User: A histidine, the only one at the site, sits on a helix of my target, a CBS domain-containing protein from Halomarina. I am starting from an 86-residue minibinder.

Target: MALGELTSGAVVSVSPSTPVPTLAERMLAENVRCVVVTEQSRPVGVVTDRELALSLTDAFDVTALDAADLMDEAFAVVHTDACVRDVLQSMHRTASRRATVVDDARRLVGVVTLDQLVATVSRELVETIRAVGPPTQ

Starting binder: PSEEEEEDEELQQIWEEILEGLEEIEKLAESEEFDDKETQKIVYEKMEEVVELAKSAGLGEEFLEIFQDMLDELKEVLEEEEEEDD

Structure prediction before any mutation:
Amino acid sequence: MALGELTSGAVVSVSPSTPVPTLAERMLAENVRCVVVTEQSRPVGVVTDRELALSLTDAFDVTALDAADLMDEAFAVVHTDACVRDVLQSMHRTASRRATVVDDARRLVGVVTLDQLVATVSRELVETIRAVGPPTQ
Amino acid sequence: PSEEEEEDEELQQIWEEILEGLEEIEKLAESEEFDDKETQKIVYEKMEEVVELAKSAGLGEEFLEIFQDMLDELKEVLEEEEEEDD
Repeated sequence: MALGELTSGAVVSVSPSTPVPTLAERMLAENVRCVVVTEQSRPVGVVTDRELALSLTDAFDVTALDAADLMDEAFAVVHTDACVRDVLQSMHRTASRRATVVDDARRLVGVVTLDQLVATVSRELVETIRAVGPPTQ
Repeated sequence: PSEEEEEDEELQQIWEEILEGLEEIEKLAESEEFDDKETQKIVYEKMEEVVELAKSAGLGEEFLEIFQDMLDELKEVLEEEEEEDD
């Protein structure tokens, strides 16, 4: 299965120096739970709504923090040519329910989530079963 | 109908149950309710049912491995979120 259809949604990215309040405003405005931190279009980390919420309870002054301070550098990364198994392995290794997708230049192309994988694989299996039919005649 | 047609009819029925299960899984996974832990548990249980039906129908190991991998990952997500929420 190809990742192309899985990454059709909008992806939100910011620079490492993006202030946390600006980051929070982007997440709200774009209605996303995850933002990718990029340098020259290449992912260097991920900030989720969970990390943002944790910063509010742990930091004395969140307005002094930026995306680099919050980001998870051990995020899942896969290539656009990766198969579903590669994506699941990457999510497992990083304990993440999402993976960033990159091209040959390691530039951010999109994000794929576990729920998108479950939905897409299930849909493709239905299509395959309907096209082929039962294994015997 | 021949005897082969009767056997095909039984396999068709199992495959239709697999299809219905997969379609329900797709619908729930695409919904905004998937962020809800109860919906994630429902999806997990339905995936287990599909795997069991697939085993009973003799479907190939490659099919089962992909679904089992997704099942395992979803289980880990459910366990982590329950721990943090409780």

What does E26Q do in the binder's first helix?

Model: All structures and outcomes here come from computation, not experiment. The starting design has no reliable pose, so Glu26 has no known partners. Removing its charge leaves the prediction essentially unchanged and the pose still uncertain. The start remains the working design.

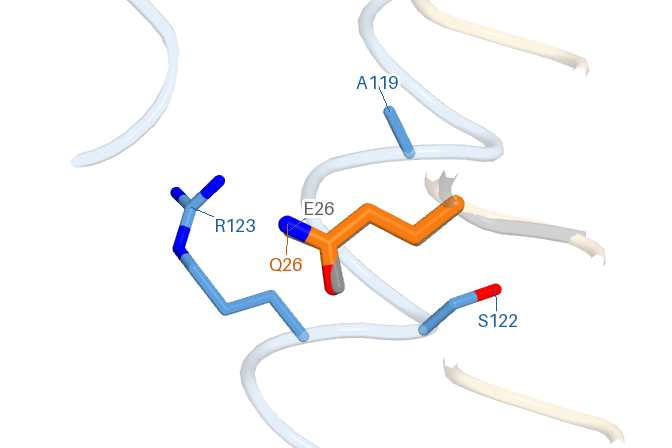
E26Q near target Ala119, Ser122 and Arg123, with the old side chain gray, the new one orange and target residues blue. The close-ups each come from a single predicted structure, whose polar contacts are dashed; the text follows the consensus of the predictions, so the two can differ.

User: What about L19V, in the same helix?

Model: Leu19 likewise has no assignable contacts. This variant is expected to enhance affinity and becomes the working design. A pose emerges with Val19 against target Val126 and Ile129, suggesting that the shorter side chain fits this hydrophobic patch more easily.

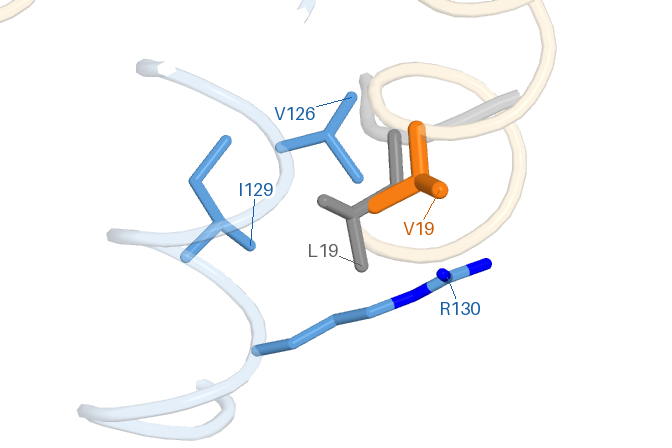
L19V beside target Val126, Ile129 and Arg130.

User: And E32D, E73M and E76Q together?

Model: Glu32, in a loop, has no lasting partner. In the third helix, Glu73 hydrogen-bonds to target His92 and lies against it and Leu114, while Glu76 grazes His92.

The variant outperforms in silico, and all three replacements carry forward. Asp32 stays free, Met73 nestles against target Met91, His92 and Leu114, and Gln76 touches Ala95 and hydrogen-bonds to His92, including its backbone. Binder Glu84 also gains a salt bridge to target Arg50. Methionine plausibly suits the greasy surroundings while glutamine takes over the hydrogen bonding, but their effects cannot be separated.

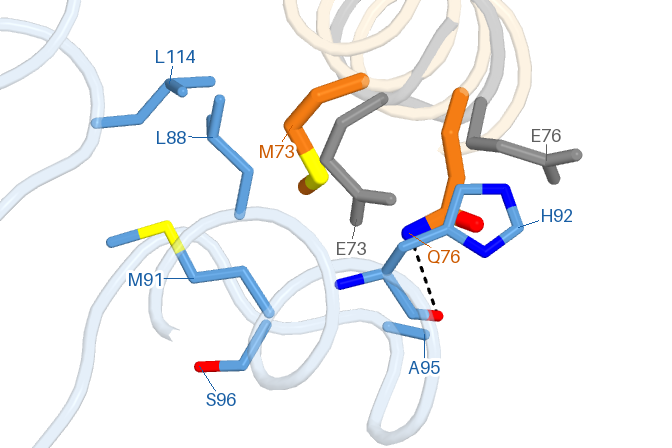
E73M and E76Q around target Met91, His92, Ala95 and Leu114.

User: How does E62M fare?

Model: Glu62, in the third helix, hydrogen-bonds to the backbone of target Met1. The prediction hardly moves, so Glu62 stays. Methionine finds no stable partner, which suggests that the bond is dispensable.

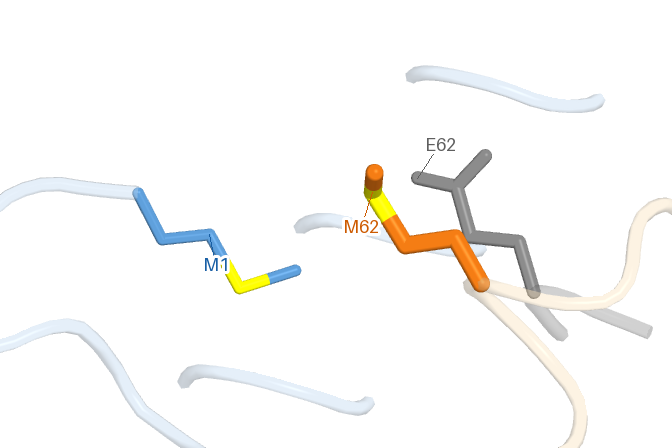
E62M near target Met1.

User: What happens with V19K?

Model: Val19 rests on target Val126 and Ile129. Lysine is predicted to impair binding and is dropped. It keeps Val126, loses Ile129 and brings a positive charge near target Arg130, where repulsion is a likely cost.

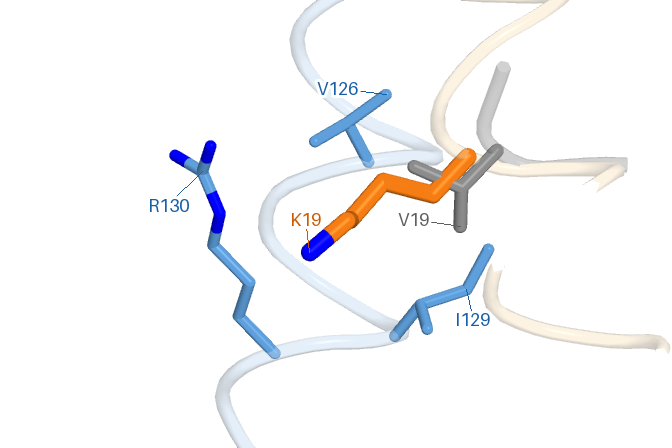
V19K with target Val126, Ile129 and Arg130.

User: And I66L?

Model: Ile66, in the third helix, touches target Met1. The variant comes out level and is not kept. Leucine meets target Val84 and Val121 instead, apparently an even trade of hydrophobic contacts.

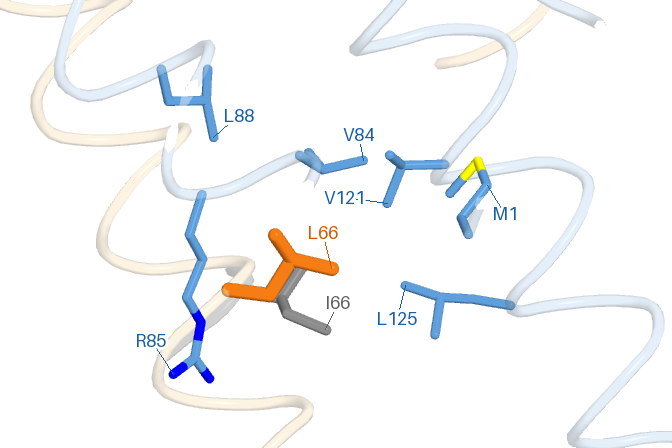
I66L among target Met1, Val84 and Val121.

User: What about V19I?

Model: This adds a carbon to the valine facing target Val126 and Ile129. Predicted affinity is about the same, so valine stays. Isoleucine also reaches target Arg130, but the binder's Glu84 loses its salt bridge, and the changes may cancel.

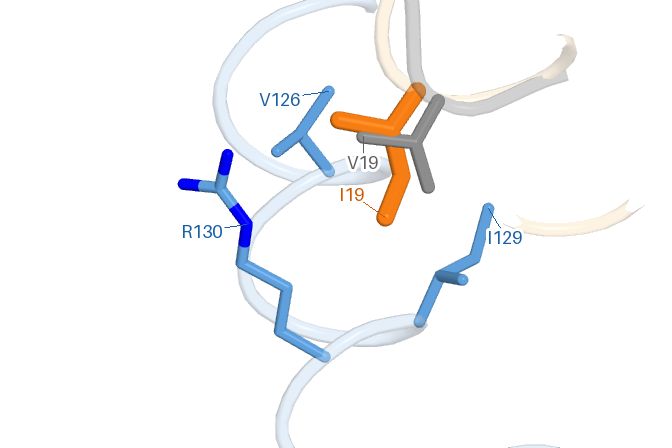
V19I against target Val126, Ile129 and Arg130.

User: Does D72E change anything?

Model: Asp72, in the third helix, only brushes target His92. The result is a tie in silico, and the working design stands. Glutamate holds no contact, so this position seems peripheral.

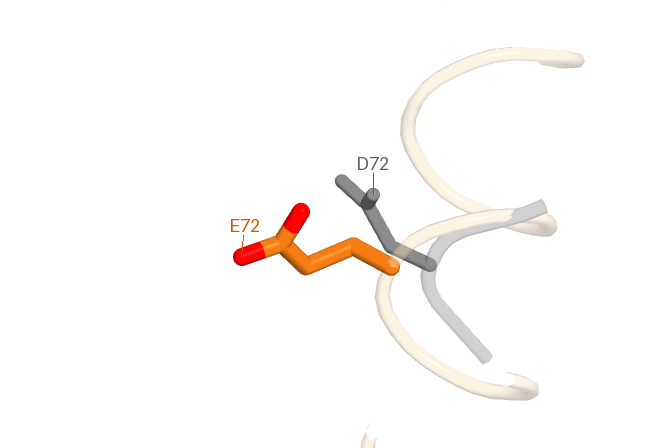
D72E, with no target residue close enough to be drawn.

User: What does I25T do?

Model: Ile25, in the first helix, lightly touches target Val118 and Ser122. The variant comes out behind in the prediction and is set aside. Threonine settles against Ser122, but binder Val19 loses target Ile129, and binder Gln76 loses Ala95 and its backbone bond to His92. These scattered losses suggest that isoleucine helps position the binder's helices.

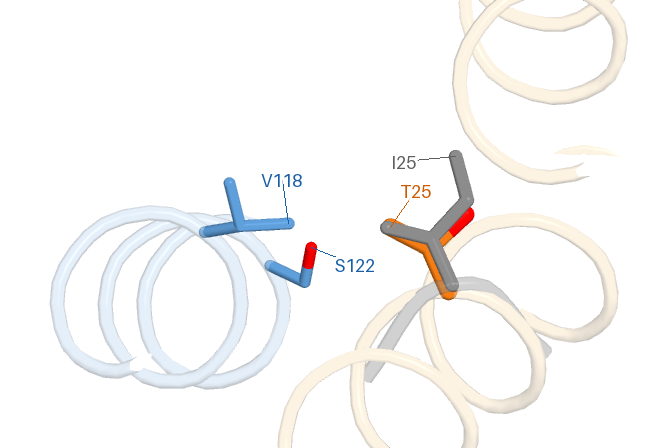
I25T near target Val118 and Ser122.

User: And A29G with I66P and D69A?

Model: Ala29, in the first helix, sits on target Val118 and Ala119. In the third, Ile66 touches target Met1, while Asp69 forms a salt bridge with Arg85 and leans on Leu88.

This combination is expected to reduce affinity and is discarded. All three new residues merely skim the target, and the Arg85 bridge from position 69 disappears. Glycine and proline can also destabilize helices, though no single replacement can be blamed.

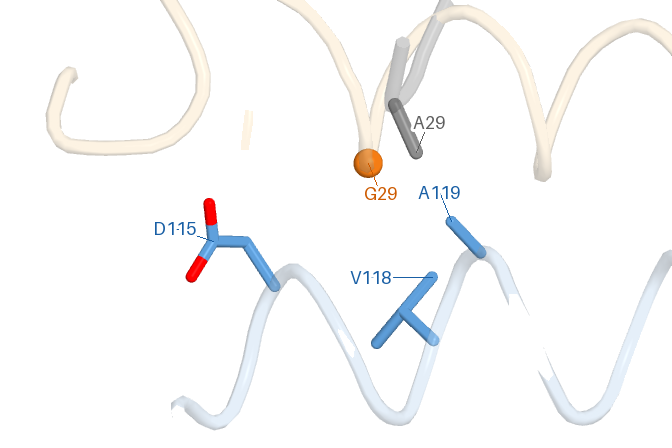
A29G facing target Asp115, Val118 and Ala119.

User: What about E65D?

Model: Glu65, in the third helix, also pairs with target Arg85. Predicted binding holds steady, and Glu65 is retained. Aspartate keeps the salt bridge and rests against the arginine, so either acid appears to serve.

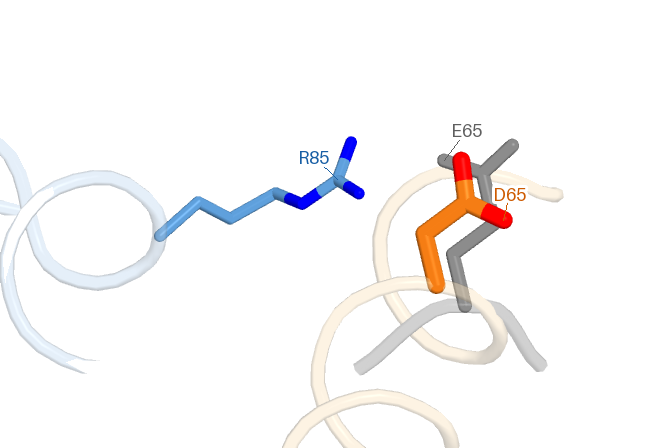
E65D beside target Arg85.

User: How about L22Y?

Model: Leu22, in the first helix, fits against target Ser122, Leu125 and Val126. Tyrosine underperforms in silico by a wide margin, so leucine stays. The variant has no dependable pose, perhaps because this spot cannot accommodate a bulky ring with a polar tip.

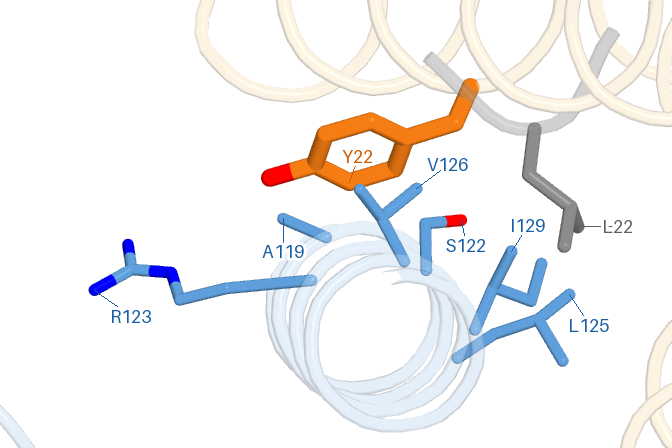
L22Y among target Ser122, Leu125 and Val126.

User: And L11K?

Model: Leu11, early in the first helix, has a glancing contact with target Pro135. The prediction is little changed, and the replacement is not adopted. Lysine lies along Pro135, where its charged tip can presumably stay in water.

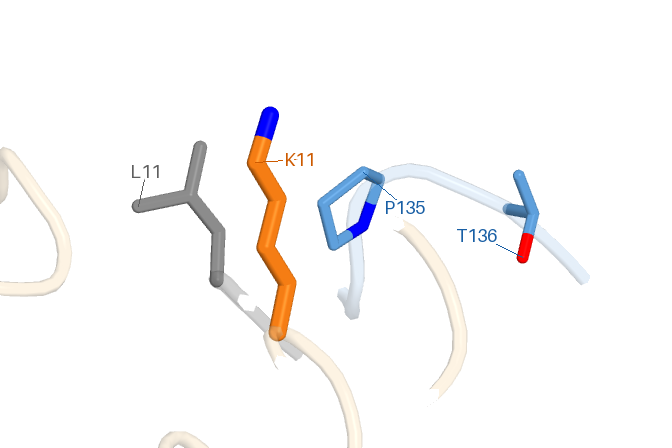
L11K near target Pro135 and Thr136.

User: What do L22E, F63Y and I66V do together?

Model: Leu22 contacts target Ser122, Leu125 and Val126. Phe63, in the third helix, covers target Leu125 and Thr128, and Ile66 touches Met1.

The variant is predicted to impair binding severely and is rejected. The pose shifts: Glu22 keeps only Val126, Tyr63 just reaches Thr128, and Val66 has no partner. Binder Val19 also leaves its patch. Adding polar groups around target Leu125 is a plausible cause, although the replacements are not isolated.

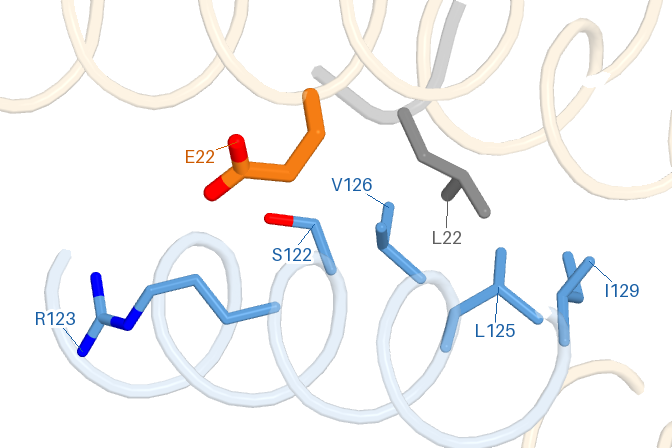
L22E with target Ser122, Leu125 and Val126.

User: What about V19A?

Model: This trims the valine resting on target Val126 and Ile129. The variant comes out far ahead in the prediction and becomes the working design. Ala19 touches only Val126, but elsewhere binder Asp35 meets target Arg33, binder Met47 meets target Val118, and binder Gly60 forms a backbone hydrogen bond with target Pro135.

A small side chain may let the whole binder seat more closely. Size is not the full explanation, however, since isoleucine ties with valine.

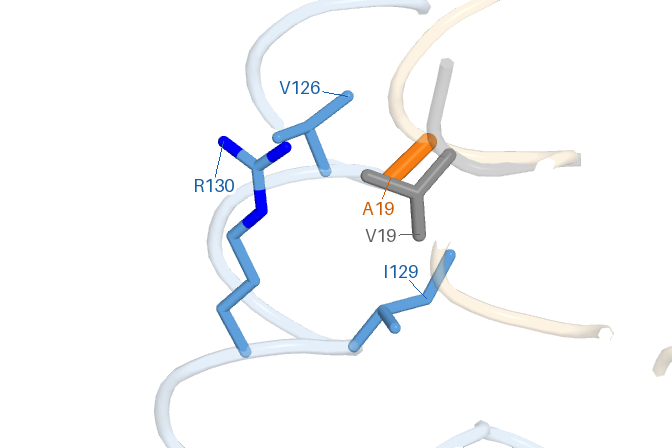
V19A beside target Val126, Ile129 and Arg130.

User: And D8Q, E20D and E80Q?

Model: In the first helix, Asp8 has no regular partner and Glu20 grazes target Arg130. In the third, Glu80 brushes target Ala95.

Together the replacements underperform in silico and are left out. Gln8 hydrogen-bonds to the backbone of target Pro135, Asp20 forms a salt bridge with Arg130, and Gln80 still brushes Ala95. However, binder Ala19 loses target Val126 and binder Leu22 loses Leu125. The new polar bonds may not repay that lost packing.

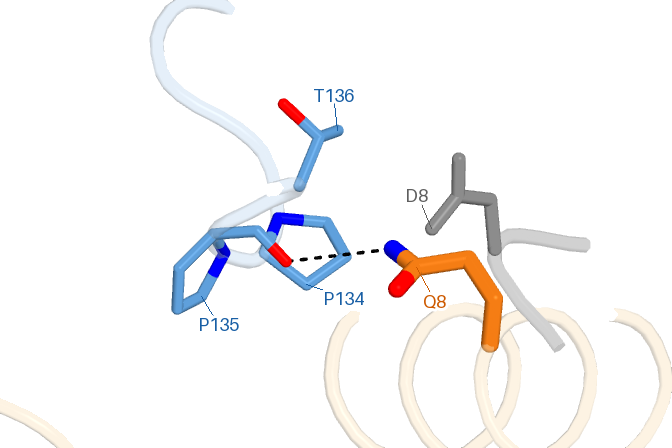
D8Q near target Pro134, Pro135 and Thr136.

User: What about Q12V, D35Y and M47L?

Model: Gln12, in the first helix, has no consistent contact. Asp35, in a loop, forms salt bridges with target Arg33 and Arg97, and Met47, in the second helix, touches target Val118.

The variant is expected to reduce affinity, so none carries forward. Val12 gains target Pro134, and Tyr35 lies against Arg33 and hydrogen-bonds to Asp115. But both salt bridges vanish, Leu47 misses Val118, and binder Gly60 loses its backbone bond. Any of these losses could contribute.

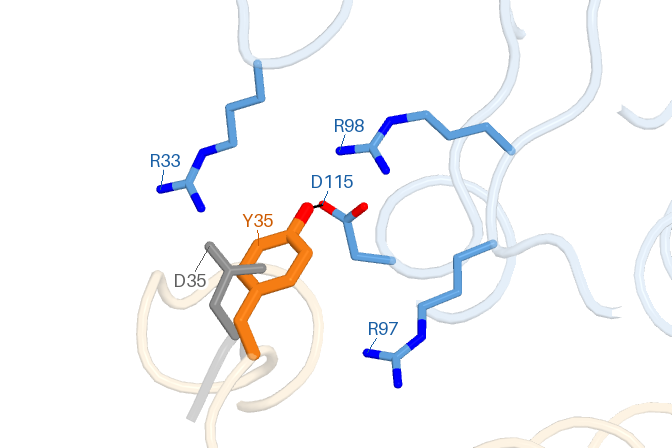
D35Y among target Arg33, Arg97 and Asp115.

User: Which design is best overall?

Model: The one carrying L19A, E32D, E73M and E76Q relative to the start. It comes out far ahead of the starting design in the prediction, with a confidently modelled interface.

Final binder: PSEEEEEDEELQQIWEEIAEGLEEIEKLAESDEFDDKETQKIVYEKMEEVVELAKSAGLGEEFLEIFQDMLDMLKQVLEEEEEEDD

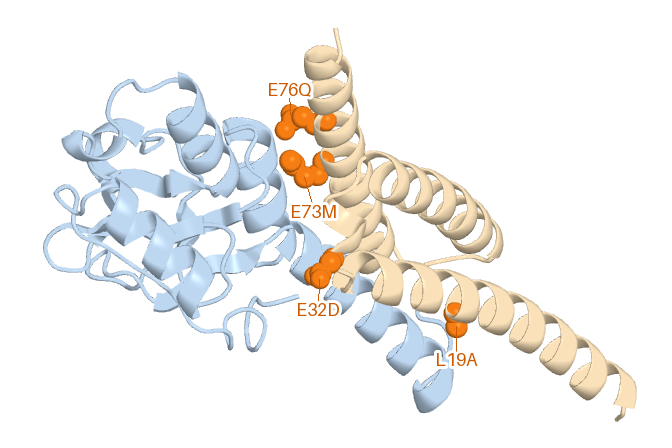
The final complex, with the target pale blue, the binder pale orange and side chains that differ from the start as orange spheres.

User: So what does this target want from a binder?

Model: The predictions favor hydrophobic cover for the target helix bearing Val118, Val121, Leu125 and Val126. On the binder, that means a small nonpolar residue at 19, best as alanine, and leucine at 22, supported by Ile25, Met47, Phe63, Phe67 and Met70. Around target His92, they favor binder Met73 for packing and Gln76 for hydrogen bonding, judged only as a group with Asp32.

Acidic binder residues meet the surrounding target arginines: Glu16 and Glu23 with Arg130, Glu26 with Arg123, Asp35 with Arg33 and Arg97, Glu65 and Asp69 with Arg85, and Glu84 with Arg50. These pairs appear in the model, but most are not tested individually.

The predictions argue against lysine or leucine at binder position 19, tyrosine at 22 and threonine at 25. With less certainty, they also disfavor a charge at 22, glycine or proline in the contacting helices, and new contacts at the edge that cost packing in the center.